# A helical minibinder against YbeY

The binder covers a surface of the endoribonuclease YbeY from Lentisphaera where helices and strands form a hydrophobic patch, bordered by acidic side chains. It has 90 residues and lays its first helix along this surface, with its second helix touching one edge.

Target: MNISIQSDTDKYTLAETKHIEDIALYLCDHWGLSKKHCSLNISFTDDAGIEPVNVQFLQHEGATDVISFDYLDDYEEEFADEDDPFVLGELLISLETAQSQAQTYDSSFNDEALLYVAHGILHLCGFDDHQEDDIKAMRDAEAQSMKLIKEHFPNARIIA

Starting binder: SLARKRLMARIAYRILKYLIRRLRRLKRRGDDDDDDEDEIEEVIKDLRKVFPIFREVIEELVEEIDGEEAEELEEMLEEVEEEVEEVINN

Modelled complex:
């Protein structure tokens, strides 16, 4: 399974791409998302970048923190190709929202960005945050993901 | 900005490729199931909604970007347009 990282904002500098790929791949492997000859795309942007996507493709208003596009229904292992990996999903993450939320809660910007990556991956794994029981399960999975990231990657970073 | 237009183009492209593959799969197996016919019509509706967005963003990018990248974007647009027409009409 491949992770493709894109920086779609000039406001922030990402850590080394390979480092972010390794973190995301670790989470995908841990939660059982990894499949043969597939790829997950992760795009880091700002509020102005994520807002048109939210409005035009999801018919929601304004900017948001994380958008997940789930293509898993279309995965067929027999059509998976090493040279043309199947994109099983796309995550869009607003680093501007992550920064503002970190300031609001007096917490680390980098930890908030890591949490958004984990949150997006967990959505693709079938976790949900709309109903009370689902919210609890999502928060527990997020906490476990953050613990595992910090244990396996002692200097885990999204932000340079 | 160019970065935002590139993001929009990339997302629209991924959505279109997903919808095209989904429609091909539904048409390959869907003759025996009424639910597949309704789903086929919903996918076609989504293709017709998303493709104009993709075209517009590519055309804007090509006006701002020079050389090989602009040519690659134009080729990508032509390829996707042909695929959309083929999968809808086939």
């Amino acid at each position: 399974m491949n992770i493709s990282i894109q920086s779609d904002t000039d406001k922030y500098t990402l850590a080394e791409t390979k480092h972010i790929e390794d973190i995301a791949l670790y989470l995908c492997d841990h939660w059982g998302l990894s499949k043969k000859h597939c790829s997950l795309n992760i795009s880091f942007t700002d509020d102005a970048g994520i807002e048109p996507v939210n409005v035009q493709f999801l018919q929601h208003e304004g900017a948001t923190d994380v958008i997940s596009f789930d293509y898993l229904d279309d995965y067929e292992e027999e059509f998976a190709d090493e040279d043309d990996p199947f994109v099983l999903g796309e995550l869009l993450i607003s680093l501007e929202t992550a920064q503002s939320q970190a300031q609001t809660y007096d917490s680390s910007f980098n930890d908030e960005a890591l949490l958004y990556v984990a949150h997006g991956i967990l959505h693709l794994c079938g976790f949900d945050d709309h109903q009370e029981d689902d919210i609890k399960a999502m928060r527990d999975a997020e906490a476990q993901s953050m613990k595992l990231i910090k244990e396996h990657f002692p200097n885990a970073r999204i932000i340079a | 900005s160019l970065a935002r237009k590139r993001l929009m183009a990339r997302i629209a492209y991924r959505i279109l490729k997903y919808l095209i593959r989904r429609l091909r799969r539904l048409k390959r197996r869907g003759d025996d199931d009424d639910d597949d016919e309704d789903e086929i019509e919903e996918v076609i509706k989504d293709l017709r909604k998303v493709f104009p967005i993709f075209r517009e963003v590519i055309e804007e990018l090509v006006e701002e970007i020079d050389g090989e990248e602009a040519e690659e974007l134009e080729e990508m647009l032509e390829e996707v347009e042909e695929e959309v027409e083929e999968v809808i009409n086939n």

All structures and outcomes here come from prediction, with nothing measured at the bench. Changes always refer to the binder, and each variant is compared with the template, the best design up to that point.

## Helix 1 and its neighbours in helix 2

Q: Suppose R10Q+R25H+R28H+I53L were present. Would the predicted binding be poorer?

A: No, about as good as before, and the template stays. In helix 1, Q10 hydrogen-bonds to target Q6 but gives up arginine's salt bridge to target D8 and hydrogen bond to S43. H25 loses the bridge to target D74, and H28 loses a faint contact. In helix 2, L53 still meets target Q56 and F57. The lost polar links seem dispensable, although a new bridge from binder R4 to target D8 may compensate.

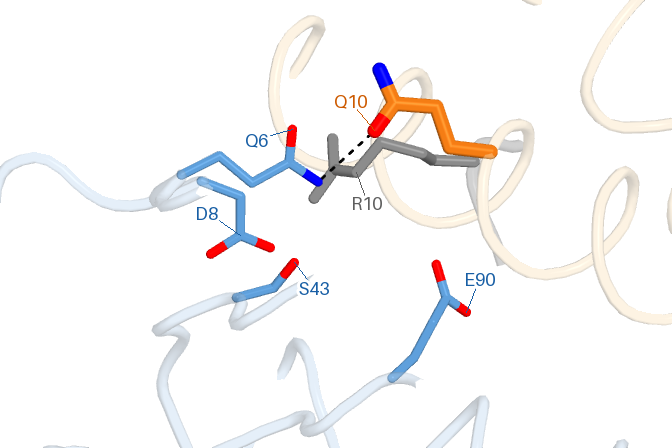
R10Q, with the old side chain in gray, the new one in orange and target Q6, D8, S43 and E90 in blue. Dashes in these pictures mark polar contacts in a single prediction; the discussion ignores those that don't recur across predictions.

Q: Would I11F+I15V+R21M+R22K be considered affinity-maturing?

A: No, it erodes predicted affinity and is set aside. Midway along helix 1, F11 adds target V53 to its hydrophobic neighbours, while the shorter V15 keeps target F57 but loses F69. M21 cannot form the salt bridge to target D74, and K22 stays marginal. Crowding at 11 or a gap at 15 could contribute, but neither is isolated.

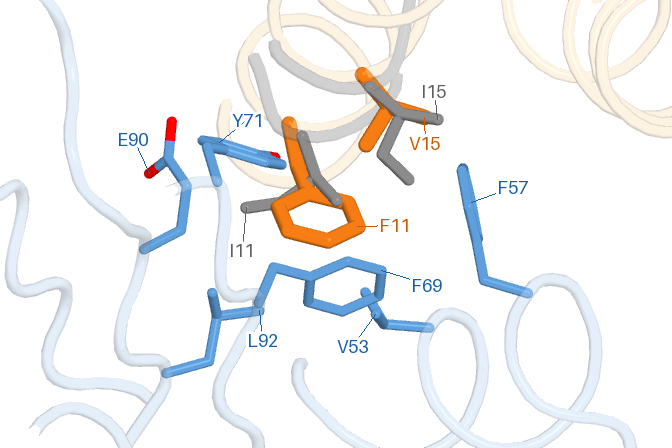
I11F and I15V among target V53, F57, F69, Y71, E90 and L92.

Q: Does R4H favour or disfavour binding to the target?

A: It favours binding in the prediction and enters the template. Near the start of helix 1, arginine forms a salt bridge with target D46 but also lies close to the positive target K11. Histidine hydrogen-bonds to D46 and still rests against target A48 and G49. Being mostly uncharged, it probably helps by relieving the repulsion.

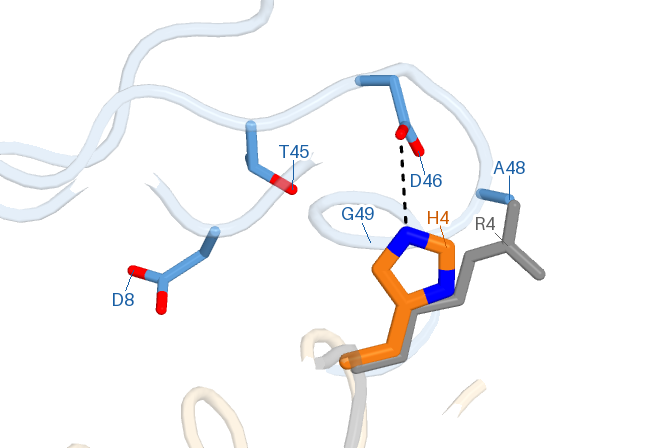
R4H beside target D8, T45, D46, A48 and G49.

Q: True or false: would A3P+I11V+R22K+K49R cost the binder some of its binding?

A: False; it gains predicted binding, and all four changes are carried forward. P3 touches target D8 as alanine did. The smaller V11 keeps target F57, F69 and L92 while leaving the charged E90, and K22 has no lasting contact. In helix 2, R49 turns a glancing approach into a hydrogen bond to the target's Q56 backbone and a contact with Q59. The credit belongs to the set.

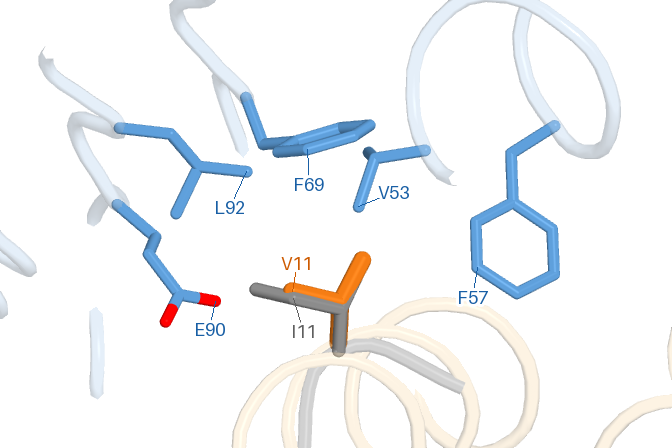
I11V among target V53, F57, F69, E90 and L92.

Q: Is binding better after L7Y+I15Y+R21Y+R49S, or not?

A: Not. It is predicted to be far worse, so the template stands. Y7 keeps leucine's neighbours early in helix 1 and adds a hydrogen bond to target S43. Y15 leaves target F57 for Y71, Y21 moves from target D74 to F86, and S49 loses its hold on the target. Bulky rings at 7 and 15 may disturb the helix's seating despite the new contacts.

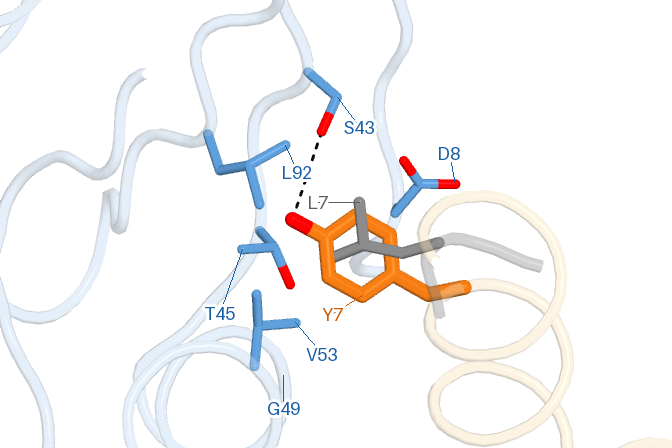
L7Y with target D8, S43, T45, G49, V53 and L92.

Q: Suppose L7V+I53S were present. Would this be a poorer binder?

A: Yes, the prediction is poorer, and the pair is dropped. V7 still reaches target D8 and L92 but no longer T45. S53 stays by target F57 and adds a hydrogen bond to Q56. Both changes remove nonpolar bulk, which the new polar link apparently does not replace.

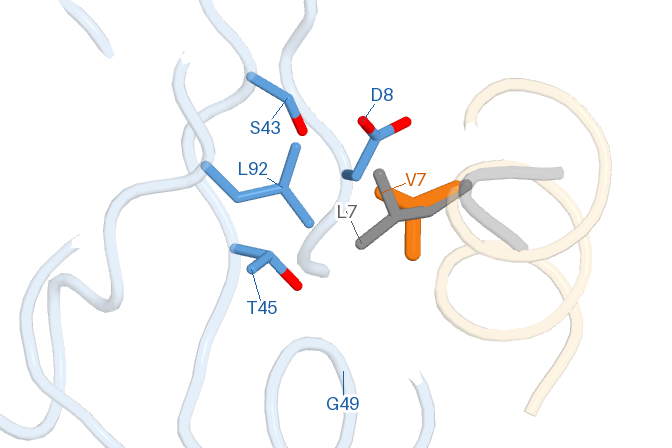
L7V with target D8, S43, T45, G49 and L92.

Q: Would L7K+Y18W count as affinity-maturing?

A: No, it sharply erodes predicted affinity and is not kept. The variant cannot be placed reliably on the target, so its contacts are unknown. In the template, L7 lies against target D8, T45 and L92, while Y18, further along helix 1, meets target Y71 and D74 and hydrogen-bonds to D73. Burying lysine's charge or losing tyrosine's hydroxyl could each be costly.

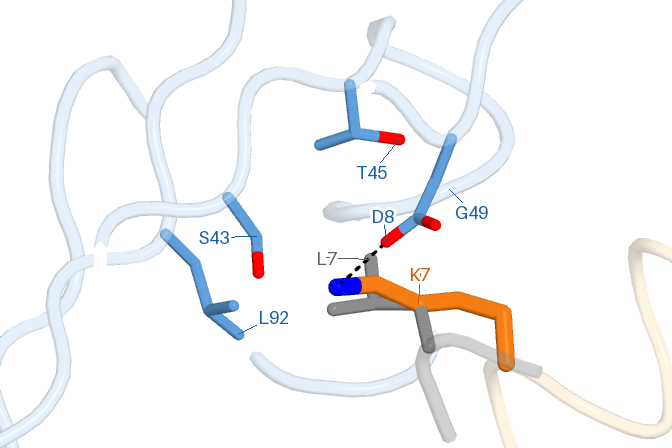
L7K at the site formed by target D8, S43, T45, G49 and L92.

## The ends and middle of helix 1

Q: Does P3I+R14G favour or disfavour binding?

A: It favours predicted binding, and both changes join the template. I3 extends the contact with the target's loop from D8 to T9 and D10. G14 gives up a salt bridge to target E90 and only grazes Y71, yet binder I15 gains a backbone hydrogen bond to that tyrosine. Wider loop coverage, closer seating without the long arginine, or both may explain the gain.

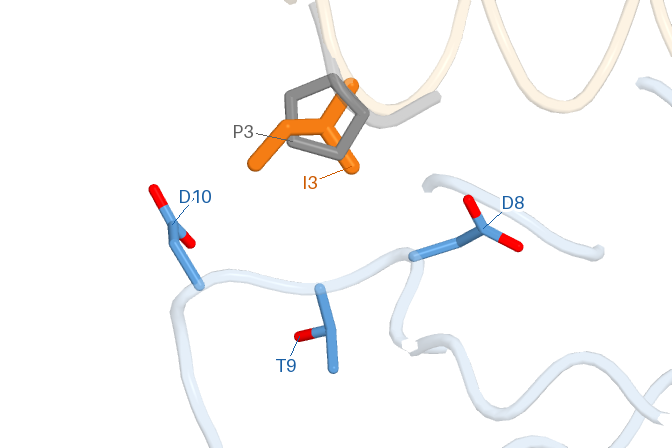
P3I beside target D8, T9 and D10.

Q: True or false: would L7K+I15T+Y18I+R25L cost the binder some binding?

A: True, much of the predicted binding is lost, and the template remains. No dependable binding arrangement emerges. The changes put a charge where L7 meets target L92, a polar group where I15 meets target F57 and F69, and hydrocarbon where Y18 and R25 bond to target D73. L7K is again a suspect, though again it has company.

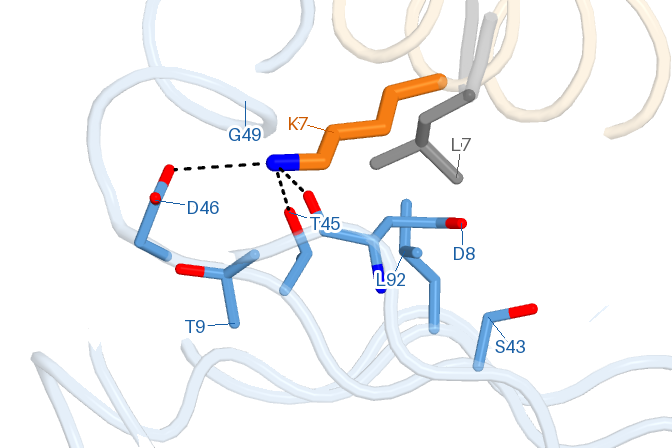
L7K with target D8, T9, S43, T45, D46, G49 and L92.

Q: Is binding better after I3L+A12F, or not?

A: Not. It is modelled as worse, and neither change is kept. L3 holds target T9 and D10 but loses D8. F12, in mid-helix, touches target F57 just as alanine did. Meanwhile binder L7 loses target L92, and binder M8 loses target V53 and F57, suggesting that the large ring props the helix away from the surface.

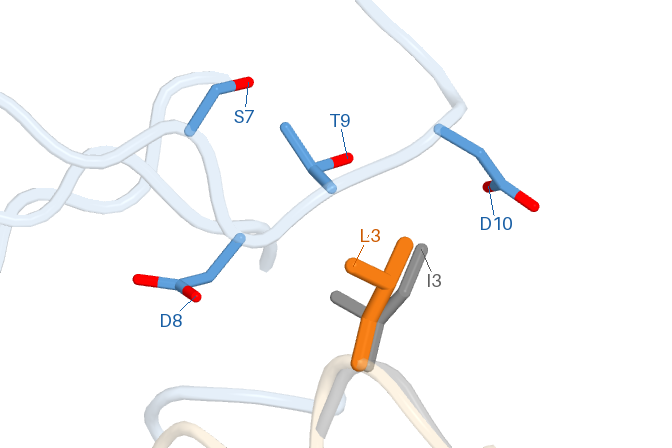
I3L beside target S7, D8, T9 and D10.

Q: Suppose V11G were present. Would this be a poorer binder?

A: Yes, a far poorer one by prediction, so valine stays. V11 sits among target V53, F57, F69 and L92, and with glycine the complex has no trustworthy placement. Removing the side chain probably leaves a cavity at the centre of the interface and may also loosen the helix.

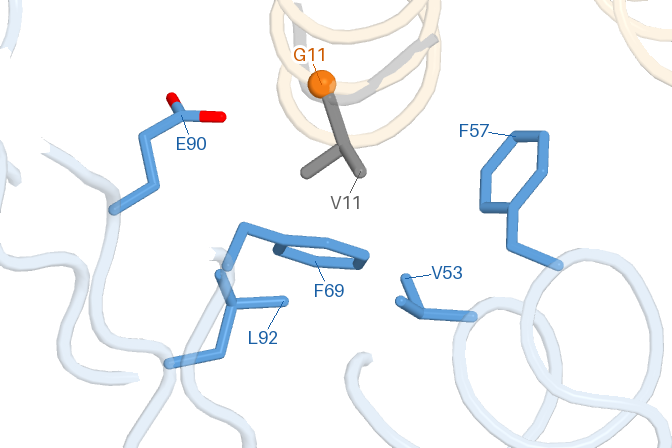
V11G laid onto the template's pose, with target V53, F57, F69, E90 and L92.

Q: Would H4F be considered affinity-maturing?

A: No, predicted affinity stays flat, and histidine remains. F4 lies against target D46, A48 and G49 without histidine's hydrogen bond. That bond therefore looks optional, which fits the idea that R4H helps mainly by removing a positive charge.

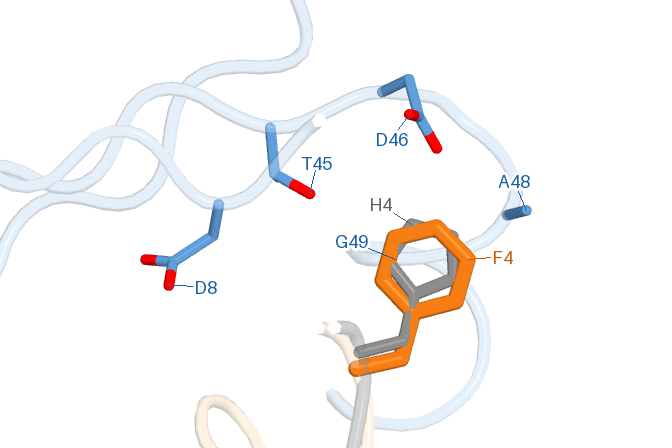
H4F beside target D8, T45, D46, A48 and G49.

Q: Does R25E favour or disfavour binding?

A: It does neither in the prediction, and the template keeps arginine. Late in helix 1, R25 hydrogen-bonds to the target's D73 backbone and forms a salt bridge with D74. E25 loses both and sits near the like-charged target E76. The contacts would suggest a loss; perhaps water screens the charges at this edge.

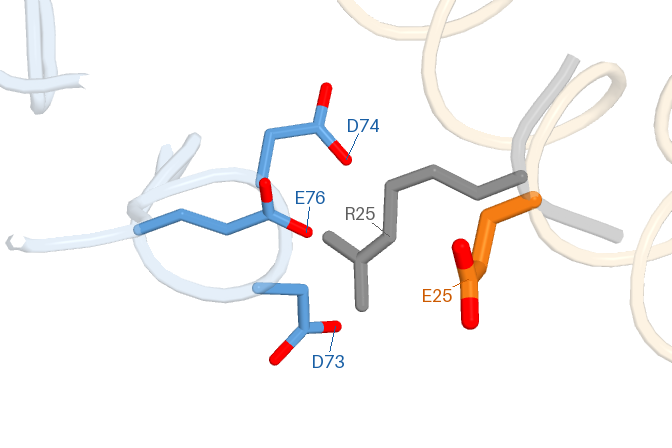
R25E near target D73, D74 and E76.

## Around the target's aromatic patch and acidic edge

Q: True or false: would A12Y+I15R cost the binder some binding?

A: True, predicted binding falls, and the pair is discarded. Y12 stays against target F57 and adds a hydrogen bond to Q56. R15 touches target F57 and Y71 but loses F69 and the backbone hydrogen bond. As with A12F, binder M8 parts from target V53 and F57. New salt bridges at the acidic edge apparently cannot offset the poorer hydrophobic fit.

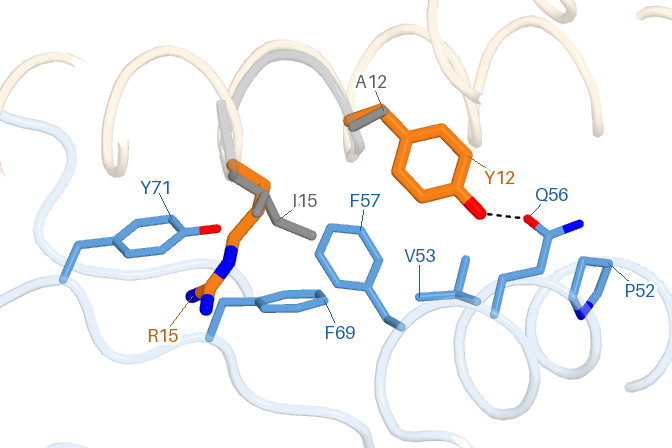
A12Y and I15R with target P52, V53, Q56, F57, F69 and Y71.

Q: Is binding better after V11I, or not?

A: Not better; it is predicted to be about the same, and valine stays. Isoleucine meets the same target residues, V53, F57, F69 and L92, so the site seems to accept either β-branched side chain. This also suggests that the earlier gain with I11V came from its companion changes.

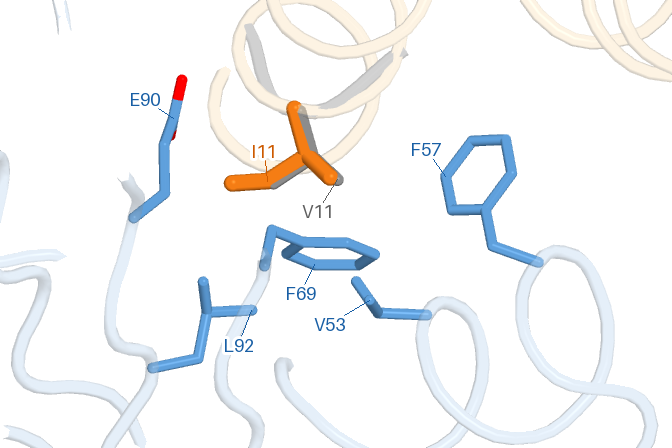
V11I among target V53, F57, F69, E90 and L92.

Q: Suppose I3Y+R10S+V11L+I53H were present. Would this be a poorer binder?

A: Yes, a much poorer one as modelled, and the template holds. Y3 loses target T9, while S10 gives up the bridge to target D8 and scarcely reaches Q6. L11 leaves target F57 and L92 and meets E90, and H53 shifts from target F57 to Q56. Since R10Q is tolerated without that bridge, the lost hydrophobic contacts are the likelier cause.

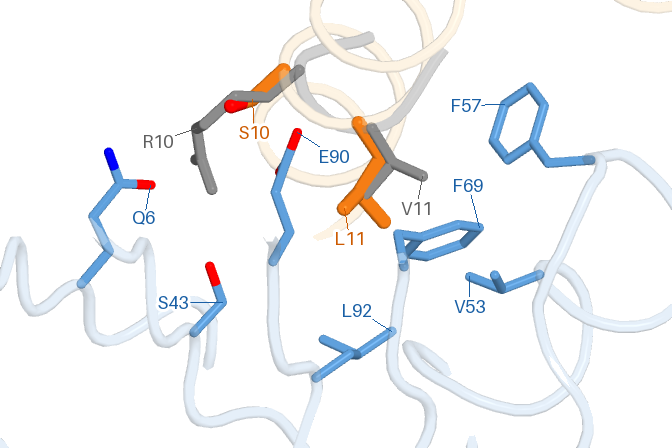
V11L and R10S with target Q6, S43, V53, F57, F69, E90 and L92.

Q: Would R25K be considered affinity-maturing?

A: No, computed affinity stays flat, and arginine is retained. K25 keeps the hydrogen bond to the target's D73 backbone and moves the salt bridge from D74 to E76. With glutamate also tolerated, charge here seems to matter little.

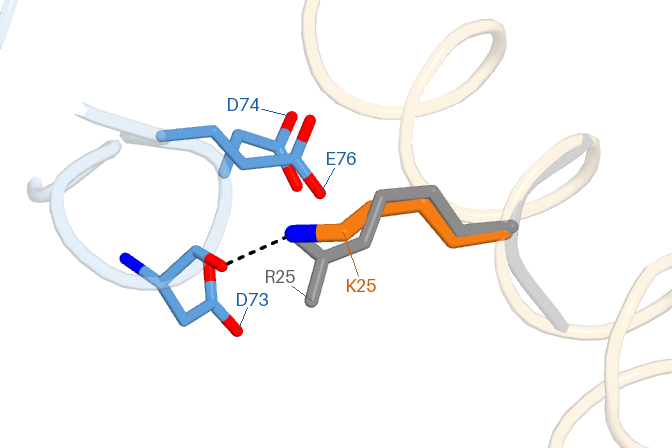
R25K near target D73, D74 and E76.

Q: Does A12L+Y18L+R25E+I53R favour or disfavour binding?

A: It strongly disfavours predicted binding and is not adopted. L12 still touches target F57, but R53 leaves that ring for Q56, and binder M8 and V11 lose it too. L18 keeps target Y71 and D74 and gains F86, but cannot hydrogen-bond to D73. E25 again lies near target E76. Because R25E alone makes little difference, the other changes probably account for the loss.

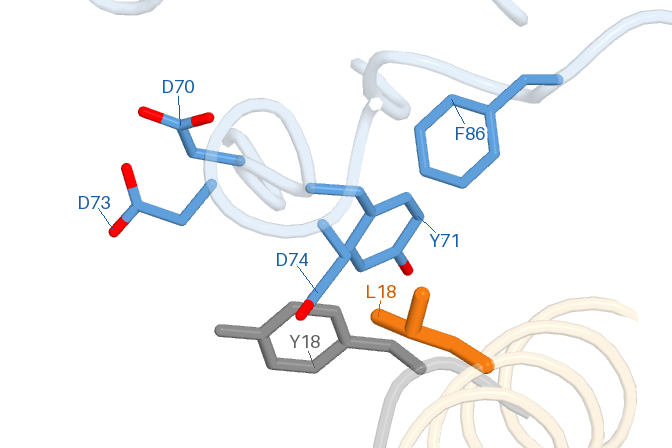
Y18L with target D70, Y71, D73, D74 and F86.

## The whole interface

The best design carries A3I+R4H+I11V+R14G+R22K+K49R. It is predicted to bind far better than the starting binder, with a confidently modelled interface.

Final binder: SLIHKRLMARVAYGILKYLIRKLRRLKRRGDDDDDDEDEIEEVIKDLRRVFPIFREVIEELVEEIDGEEAEELEEMLEEVEEEVEEVINN

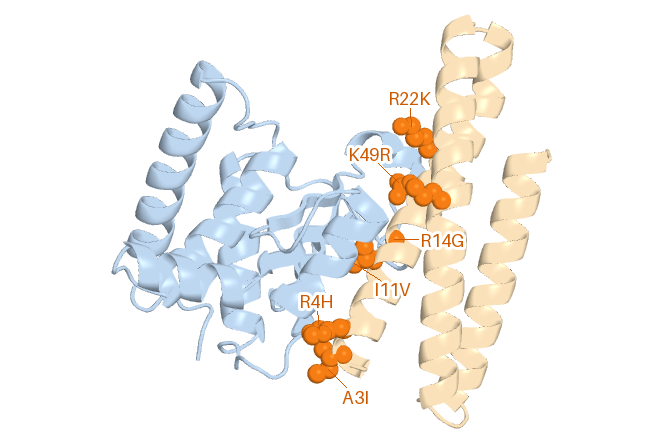
The final complex, with the target in pale blue, the binder in pale orange and side chains that differ from the start as orange spheres.

The predictions favour a close hydrophobic fit over target V53, F57, F69 and L92, carried by binder L7, M8, V11 and I15, with V50 and I53 covering F57 from helix 2. Position 11 is best with valine or isoleucine, and glycine there is very costly. Other preferences rest on combined changes and are less certain: leucine at 7, isoleucine at 15, a small alanine at 12, isoleucine or leucine at 53, and tyrosine at 18 beside target Y71 and D73.

Around this core, the predictions favour histidine or phenylalanine over arginine at 4, near target K11. They also favour isoleucine at 3 together with glycine at 14. R49, which reaches the target's Q56 backbone, belongs to another favourable set, while position 25 accepts either charge.

The changes to avoid, on these predictions, are those that empty position 11, enlarge position 12, or bring charges, polar groups or bulky rings into the hydrophobic core. Extra hydrogen bonds and salt bridges at the rim are not expected to make up for a disturbed fit around target F57.